A minibinder against LptE

A methionine lies in the middle of a helical face of LptE, the LPS-assembly lipoprotein, here from Moraxellaceae. Its flexible, oily side chain has leucines and a tyrosine nearby, with charged residues farther out. We follow a 64-residue minibinder that lays two helices across this face. Every structure here is computed, and every gain or loss in binding is a prediction rather than a measurement.

The target: MGTAGMKQPRILTGITLRHLSLSLALGLAAVSMYGCGFHLRGTQTAAIPVAYKNVQVDLPKQAEALREPLVVYLQSLGAMVNQDKSAPIIKITDYQQTRQLLSGRLTEVQLRLAITYHIESSLGEPLTIDYSVYSRRSYQYDIATVNTENQEEAHLIEEMNLDAAMQIARQLHAGRMQYATANDKTTAP

The starting binder: EPEFELDFRDRDFDDEDREFYYRLFSFLYRQWRRNPGNREKYLRQFRFLRRYFREYGIEFRELQ

Computed backbone of the complex, before any changes:
């Protein structure tokens, strides 16, 4: 028991996993729908090697702010993006940006971004279940400085799209996505 | 020889996450440093990643 166990390839400490647990929790939440039709052990989740291969990116108009960050992060992982029309598609199926004003002595603006995506074949067949990522920012509202607040909100929205794109890239790099099949197909796109 | 180091300190990143962050940073650092025509294109992503690293305890250090 000495220190030998402390040299595990996966180094863990007591404050371990905060942001990783957020990413894993999002993935695990999606995977918890997994129980449909199997309980087969030996869940043979094939890694989806998006980071090393060709991929396409498809997003709705309202998600356009996500495109550049997502493409850059995918390229940094070695992907060639939108170069091969037969490649799997990372499909943004939902993009929700909301703004909530909380009133009180100090007014706070909360910004939230929720994105749902999955991977599908070049023919539009879903290959994975849906996954979601979330980003949140807030700032204090001051009526006397409205123009400054508009610039701050725009900057925070940009950061949320960068953050969300990185979370998507992180989930894809981990390669533990569950396939969207009725049977235990182990083939990744 | 690498042009920089990422020090994850005693943070709780596994090897997969360390590789992920190293790949992202390496790509942006090289695009920003070695391709002058691309500097503004990647500046926002590079700055964001530097702030993210600071928040999560990943230290960046350039090597001479």
């Amino acid at each position: 028991m000495g220190t030998a166990g402390m040299k595990q390839p996966r180094i863990l400490t007591g404050i371990t996993l905060r942001h990783l647990s957020l990413s894993l929790a999002l993935g695990l939440a999606a995977v918890s729908m997994y129980g449909c039709g199997f309980h087969l052990r030996g869940t043979q989740t094939a890694a989806i090697p998006v980071a090393y291969k060709n991929v396409q990116v498809d997003l709705p108009k309202q998600a356009e702010a996500l495109r550049e960050p997502l493409v850059v992060y995918l390229q940094s992982l070695g992907a060639m993006v939108n170069q091969d029309k037969s490649a799997p598609i990372i499909k943004i199926t939902d993009y929700q940006q909301t703004r909530q004003l909380l009133s009180g002595r100090l007014t706070e603006v909360q910004l939230r971004l929720a994105i749902t995506y999955h991977i599908e074949s070049s023919l539009g067949e879903p290959l994975t279940i849906d996954y979601s990522v979330y980003s949140r920012r807030s700032y204090q509202y001051d009526i006397a400085t409205v123009n400054t607040e508009n610039q701050e909100e725009a900057h925070l929205i940009e950061e949320m799209n960068l953050d969300a794109a990185m979370q998507i890239a992180r989930q894809l790099h981990a390669g533990r996505m569950q396939y969207a099949t009725a049977n235990d197909k182990t083939t990744a796109p | 020889e690498p042009e920089f180091e990422l020090d994850f300190r005693d943070r709780d990143f596994d090897d997969e996450d360390r590789e992920f962050y190293y790949r992202l940073f390496s790509f942006l650092y090289r695009q920003w440093r070695r391709n002058p025509g691309n500097r503004e294109k990647y500046l926002r992503q590079f700055r964001f990643l530097r702030r993210y690293f600071r928040e999560y305890g990943i230290e960046f250090r350039e090597l001479q």

That methionine is the target's M166. The binder's first helix faces it from the side of L77 and H173, the second from the side of L162 and E158. Each mutant is compared with the working design, the best so far, and its swaps are carried forward only if it comes out ahead.

Mutant 1. We begin with R11→F and F20→L. The binder's R11 is a loop residue with no lasting target contact, while F20 rests against the target's L77, M166, A169, R170 and H173. The mutant comes out far behind in the prediction. No reliable bound arrangement emerges, so there are no new contacts to read. Losing a central ring is a plausible cause, but the loop swap may contribute.

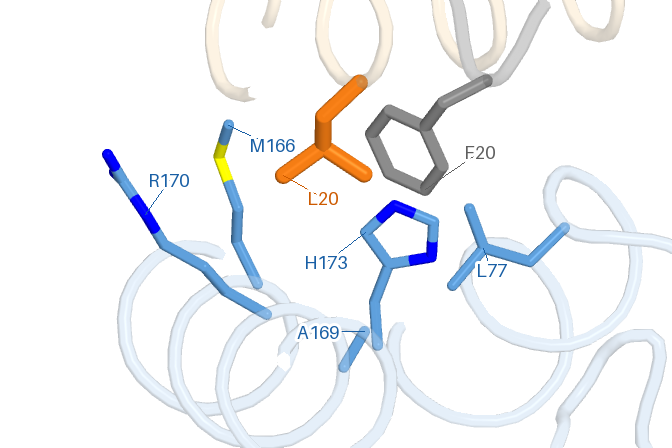
F20→L beside the target's L77, M166, A169, R170 and H173, with the old side chain gray, the new one orange and target residues blue. Dashes in these pictures mark polar contacts in a single prediction; the discussion ignores those that don't recur across predictions.

Mutant 2. Next come F48→I and Y56→A. On the second helix, F48 covers the target's L162, D163 and M166; Y56 makes no regular contact. The prediction puts this pair behind. The binder shifts, and I48 meets E158 and L162 but misses M166, which the binder's F53 now touches. A shorter, branched side chain probably cannot span the same surface.

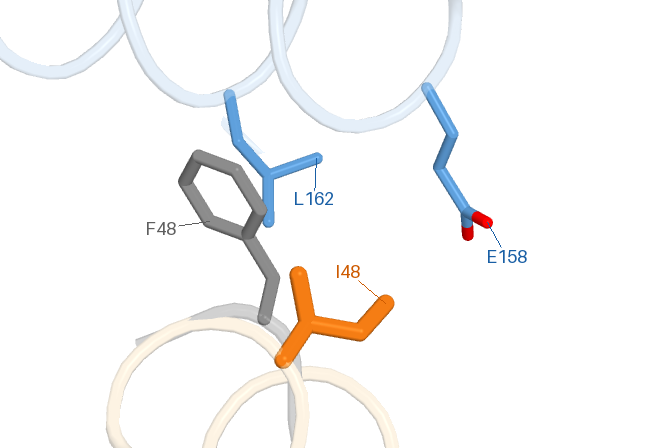
F48→I near the target's E158 and L162, with the old binder laid onto the new pose.

Mutant 3. D15→E and L24→I both fall in the first helix. D15 has no stable partner on the target, and L24 touches Y73 and M166. This one comes out ahead in the prediction and becomes the working design. I24 keeps those neighbors and adds S76 and L77, suggesting a better fit. E15 stays free of the target, though glutamate's greater liking for helices could also help.

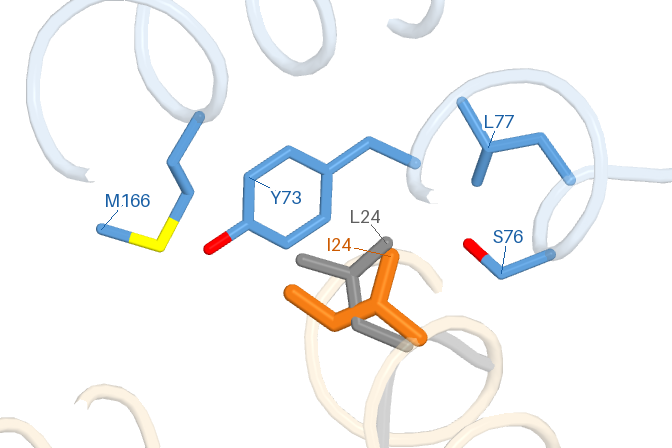
L24→I among the target's Y73, S76, L77 and M166.

Mutant 4. Now F20→L is paired with F48→Y, changing rings that both touch the target's M166. In the prediction, the mutant lands far behind. L20 loses M166 and A169. Y48 hydrogen-bonds to the target's R137 and lies against E159 and L162, but it too leaves M166. The new polar bond apparently cannot repay the lost nonpolar contact.

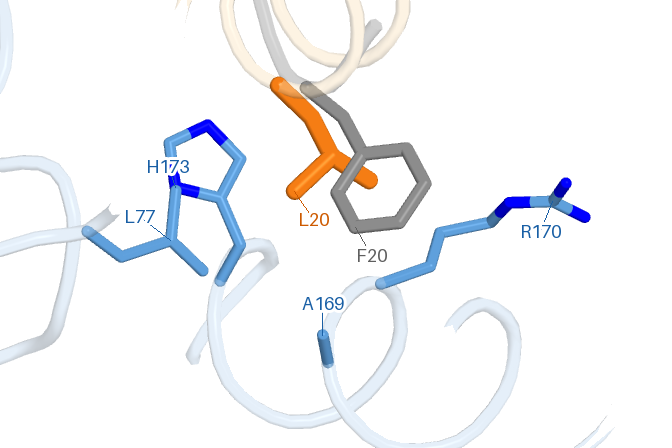
F20→L with the target's L77, A169, R170 and H173, the old binder overlaid on the new pose.

Mutant 5. Here we have Q45→F and Y56→N. The binder's Q45 lies against the target's V72 and L162, while Y56 has no consistent contact. The predicted result is ahead, and both swaps stay. F45 adds P69 and Y73, a largely nonpolar patch that should suit a ring better than an amide. The binder also moves: its K41 forms a salt bridge with the target's E68, and its I24 lets go of S76 and M166. N56 remains unengaged, so F45 is the likelier contributor.

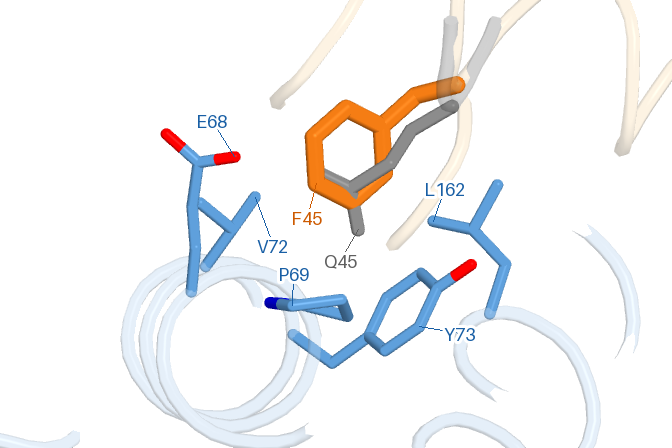
Q45→F amid the target's E68, P69, V72, Y73 and L162, with the old binder superimposed.

Mutant 6. Consider E16→D with Y52→S. The binder's E16 touches the target's A174, pairs with R176 and has a backbone hydrogen bond to H173; Y52 leans on M166. This mutant falls behind in the prediction. As the binder shifts, D16 retains only the backbone bond, and S52 hardly reaches M166. Either shortening could be costly.

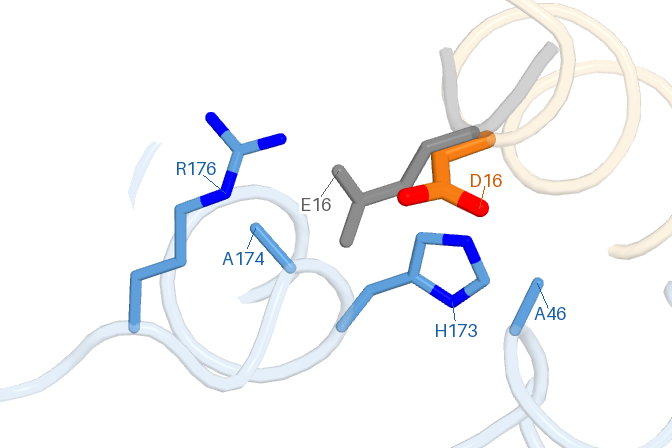
E16→D near the target's H173, A174 and R176.

Mutant 7. E16→D returns, this time with E3→Q in a loop that has no steady hold on the target. E16 starts with the same links to H173, A174 and R176. The prediction comes out level, so the working design stands. In a shifted pose, D16 keeps the H173 bond and forms salt bridges with the target's R41 and R176. Aspartate can evidently serve here, which casts suspicion on Y52→S in the previous mutant.

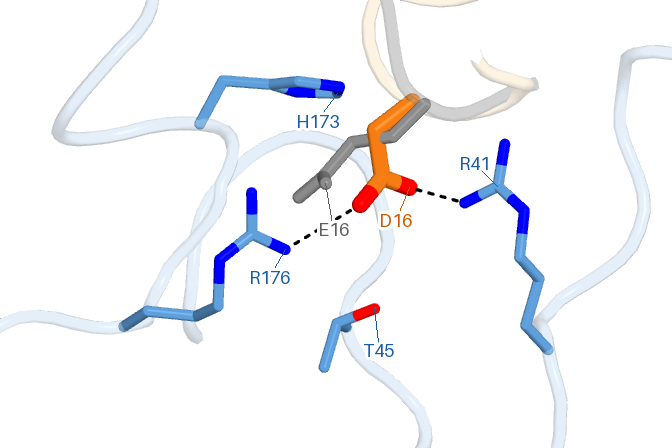
E16→D with the target's R41, T45, H173 and R176, the old binder laid onto the new pose.

Mutant 8. R23→I and F27→Q sit a turn apart on the first helix. R23 touches the target's A47 and L77, and F27 touches Q75 and S76. The mutant is neither ahead nor behind in the prediction. I23 keeps only A47 and Q27 only S76, so the lost contacts seem to matter little.

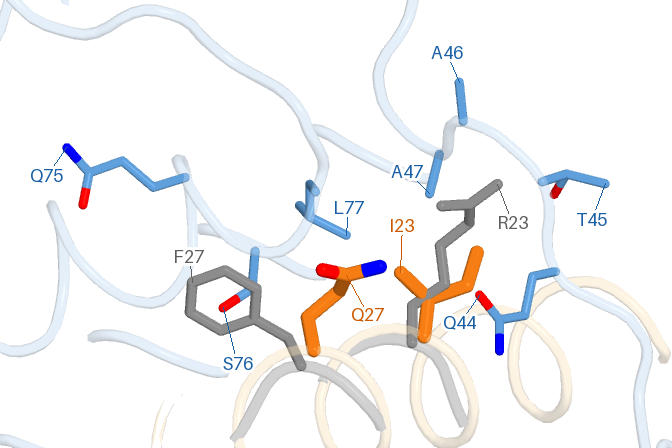
R23→I and F27→Q beside the target's A47, Q75, S76 and L77.

Mutant 9. We combine E5→D, on a strand with no lasting target contact, and F48→V, replacing the ring over L162, D163 and M166. The prediction leaves it behind. The binder shifts, and V48 reaches E159 and L162 but not M166. As with isoleucine, being hydrophobic seems insufficient without the ring's reach.

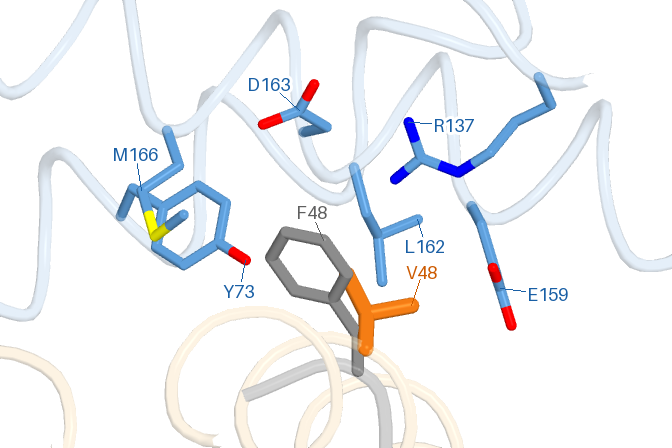
F48→V near the target's E159, L162, D163 and M166.

Mutant 10. This one carries E3→L, E16→D and K41→L. The binder's E3 is unengaged, E16 meets the target's H173, A174 and R176, and K41 makes its salt bridge to E68. Predicted binding is about even. D16 holds H173 and R176, while L41 still touches E68 without a charge. That salt bridge looks dispensable, as exposed ones often are.

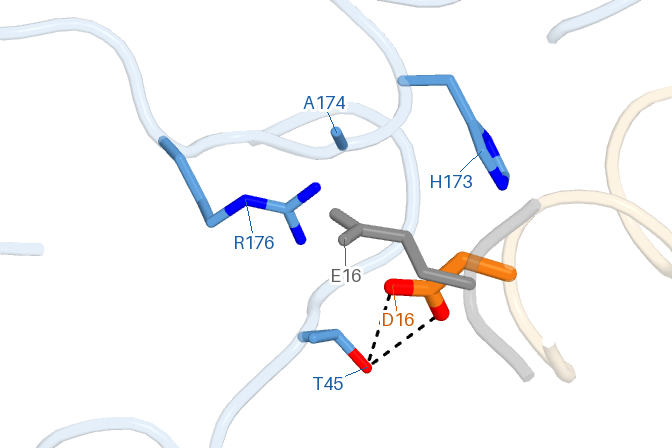
E16→D alongside the target's H173, A174 and R176.

Mutant 11. Take I24→A with F45→Y. In the working design, I24 touches the target's Y73, and F45 covers P69, V72, Y73 and L162. The two designs finish level in the prediction. A24 still reaches Y73. With the binder repositioned, Y45 leaves Y73 and hydrogen-bonds to E68, which loses its salt bridge to the binder's K41. A hydroxyl is probably tolerated because it finds a polar partner.

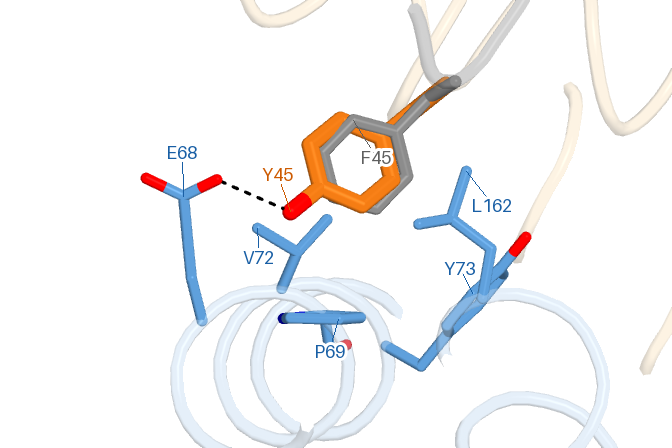
F45→Y among the target's E68, P69, V72, Y73 and L162.

Mutant 12. Now for E16→V, F20→V and K41→E. E16 pairs with the target's R176, K41 pairs with E68, and F20 spans the patch from L77 through M166 to H173. This combination comes out far behind in the prediction. The pose changes, V16 cannot form a salt bridge, V20 loses M166 and A169, and E41 puts negative charge beside E68. Any of these could hurt, and we cannot apportion the blame.

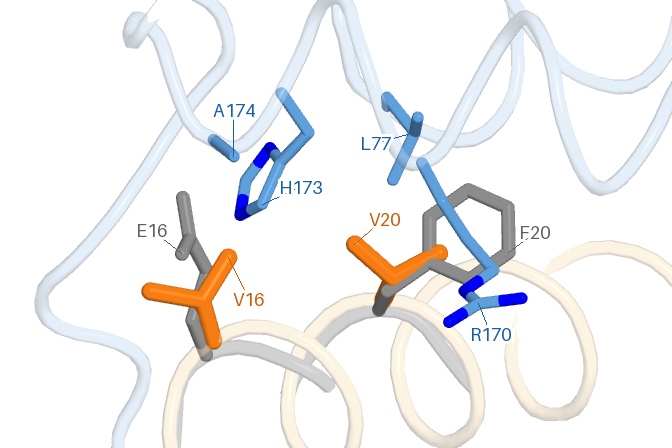
F20→V and E16→V by the target's L77, R170, H173 and A174, with the old binder overlaid.

Mutant 13. F20→W enlarges the ring that touches the target's M166 and A169, and R44→S shortens the binder's salt-bridge partner for E158. The prediction places the mutant far behind. S44 manages a hydrogen bond to E158. W20 keeps most of the old neighbors, but the binder moves, and both W20 and its neighbor Y21 are now off M166. This suggests that position 20 needs a particular shape, though R44→S may share the cost.

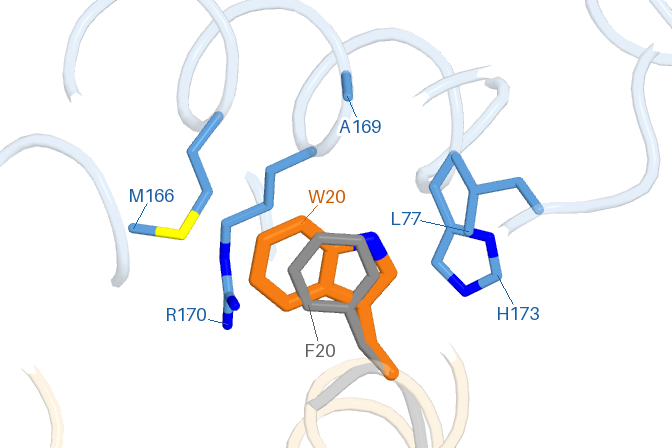
F20→W against the target's L77, M166, A169, R170 and H173, with the old binder superimposed.

Mutant 14. R11→P changes a binder loop and W32→I the first helix; neither old residue has a regular target contact. The mutant moves ahead in the prediction and is our new working design. Neither new residue engages the target. The pose shifts, bringing the binder's Y42 onto V72 and F45 onto E68, while K41 loses its salt bridge. Proline may stiffen the loop, but the contacts do not settle the cause.

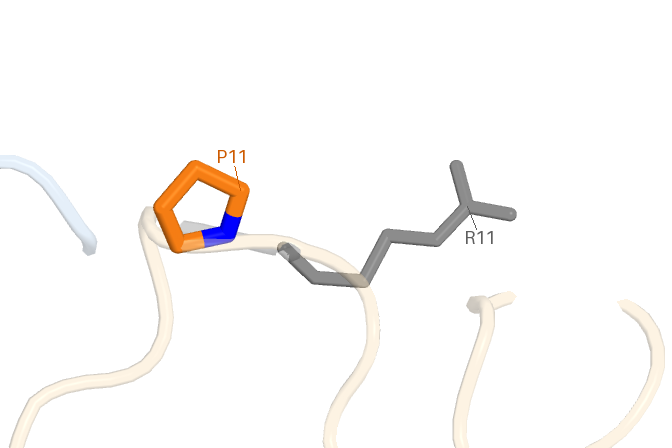
R11→P, with the old binder laid onto the new pose and no target residue close enough to draw.

Mutant 15. Here are D10→N, D14→T and L28→I. The binder's aspartates sit in a loop with no persistent target contact, and L28 only grazes the target's V72. Ahead is where the prediction puts it, and all three swaps are kept. N10 and T14 stay unengaged, and I28 still just brushes V72. The binder resettles, its Y21 hydrogen-bonding to the target's R170 and its R51 lying against E159. The benefit is presumably indirect.

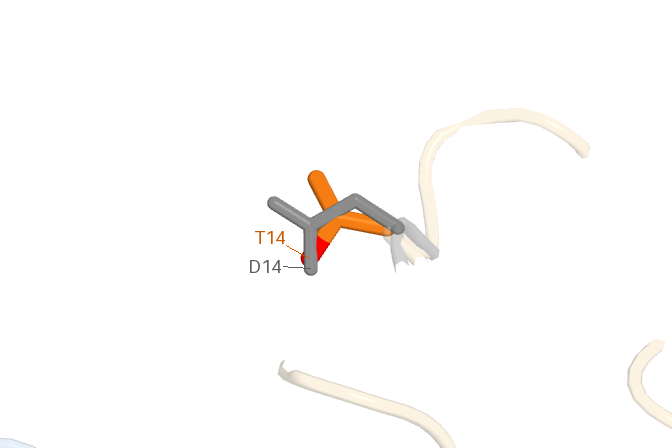
D14→T, with the old binder overlaid and no target residue near enough to show.

Mutant 16. E19→L and R23→I replace charged binder residues that touch the target's H173 and L77, respectively. The predicted outcome is roughly a tie. L19 keeps H173, and I23 touches L77 and A47. The binder's E16 gains a backbone bond to H173, while Y21 loses its bond to R170. Extra hydrophobicity here seems to buy nothing overall.

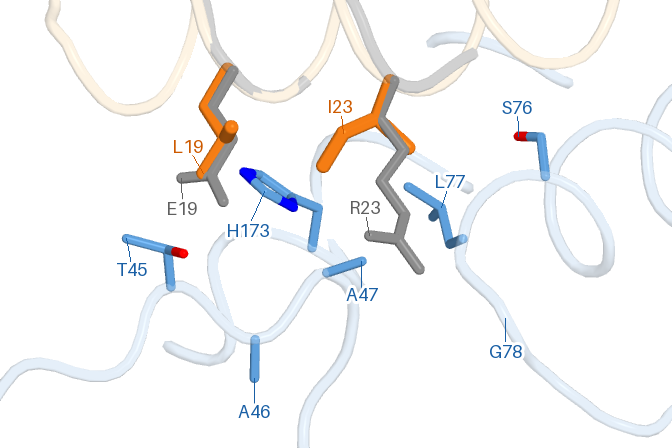
E19→L and R23→I near the target's A47, L77 and H173.

Mutant 17. R23→V and R44→M remove binder arginines, the first resting on the target's L77, the second bridging to E68 and E158. This mutant draws level in the prediction. V23 touches A47 and L77, M44 lies against E158 and L162, and the binder's K41 pairs with E68 again. Nonpolar contact and a substitute salt bridge may offset what is lost.

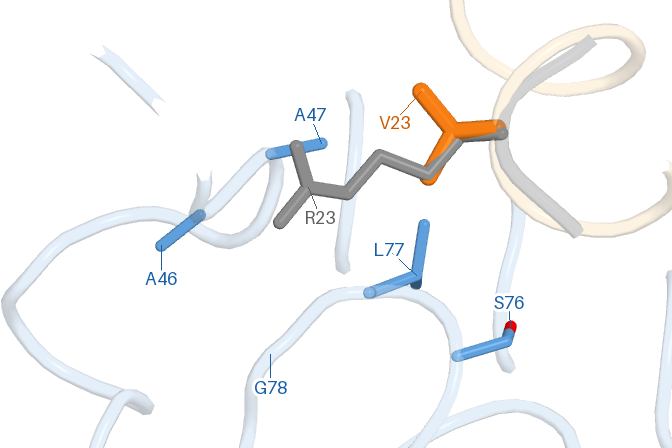
R23→V beside the target's A47, S76 and L77.

The best design overall is mutant 15, which comes out far ahead of the start in the prediction, with a confidently modelled interface. It carries D10→N, R11→P, D14→T, D15→E, L24→I, L28→I, W32→I, Q45→F and Y56→N.

Its sequence: EPEFELDFRNPDFTEEDREFYYRIFSFIYRQIRRNPGNREKYLRFFRFLRRYFRENGIEFRELQ

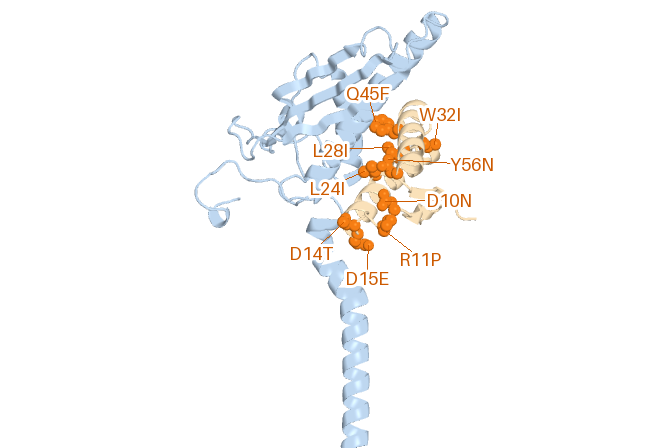
The whole final complex, target pale blue and binder pale orange, with side chains that differ from the start as orange spheres.

So what does this target want? The predictions favor a nonpolar center around its M166, covered by phenylalanines at binder positions 20 and 48 and flanked by Y21 and Y52. Every mutant replacing either phenylalanine falls behind, although each carries other swaps too. They also favor an aromatic ring at 45, over the target's P69, V72 and L162, and isoleucine at 24, where alanine is tolerated alongside Y45.

Around that center, the favored design matches charges: an acid at binder position 16 for the target's R176, D17 for R170, R44 for E68 and E158, and R51 for E159. Binder positions 19, 23, 27, 41 and 44 accept some substitutions, and residues outside the interface are worth varying. The predictions argue against shrinking or enlarging F20 and F48 and, less certainly, against trimming Y52 or placing an acid beside the target's E68.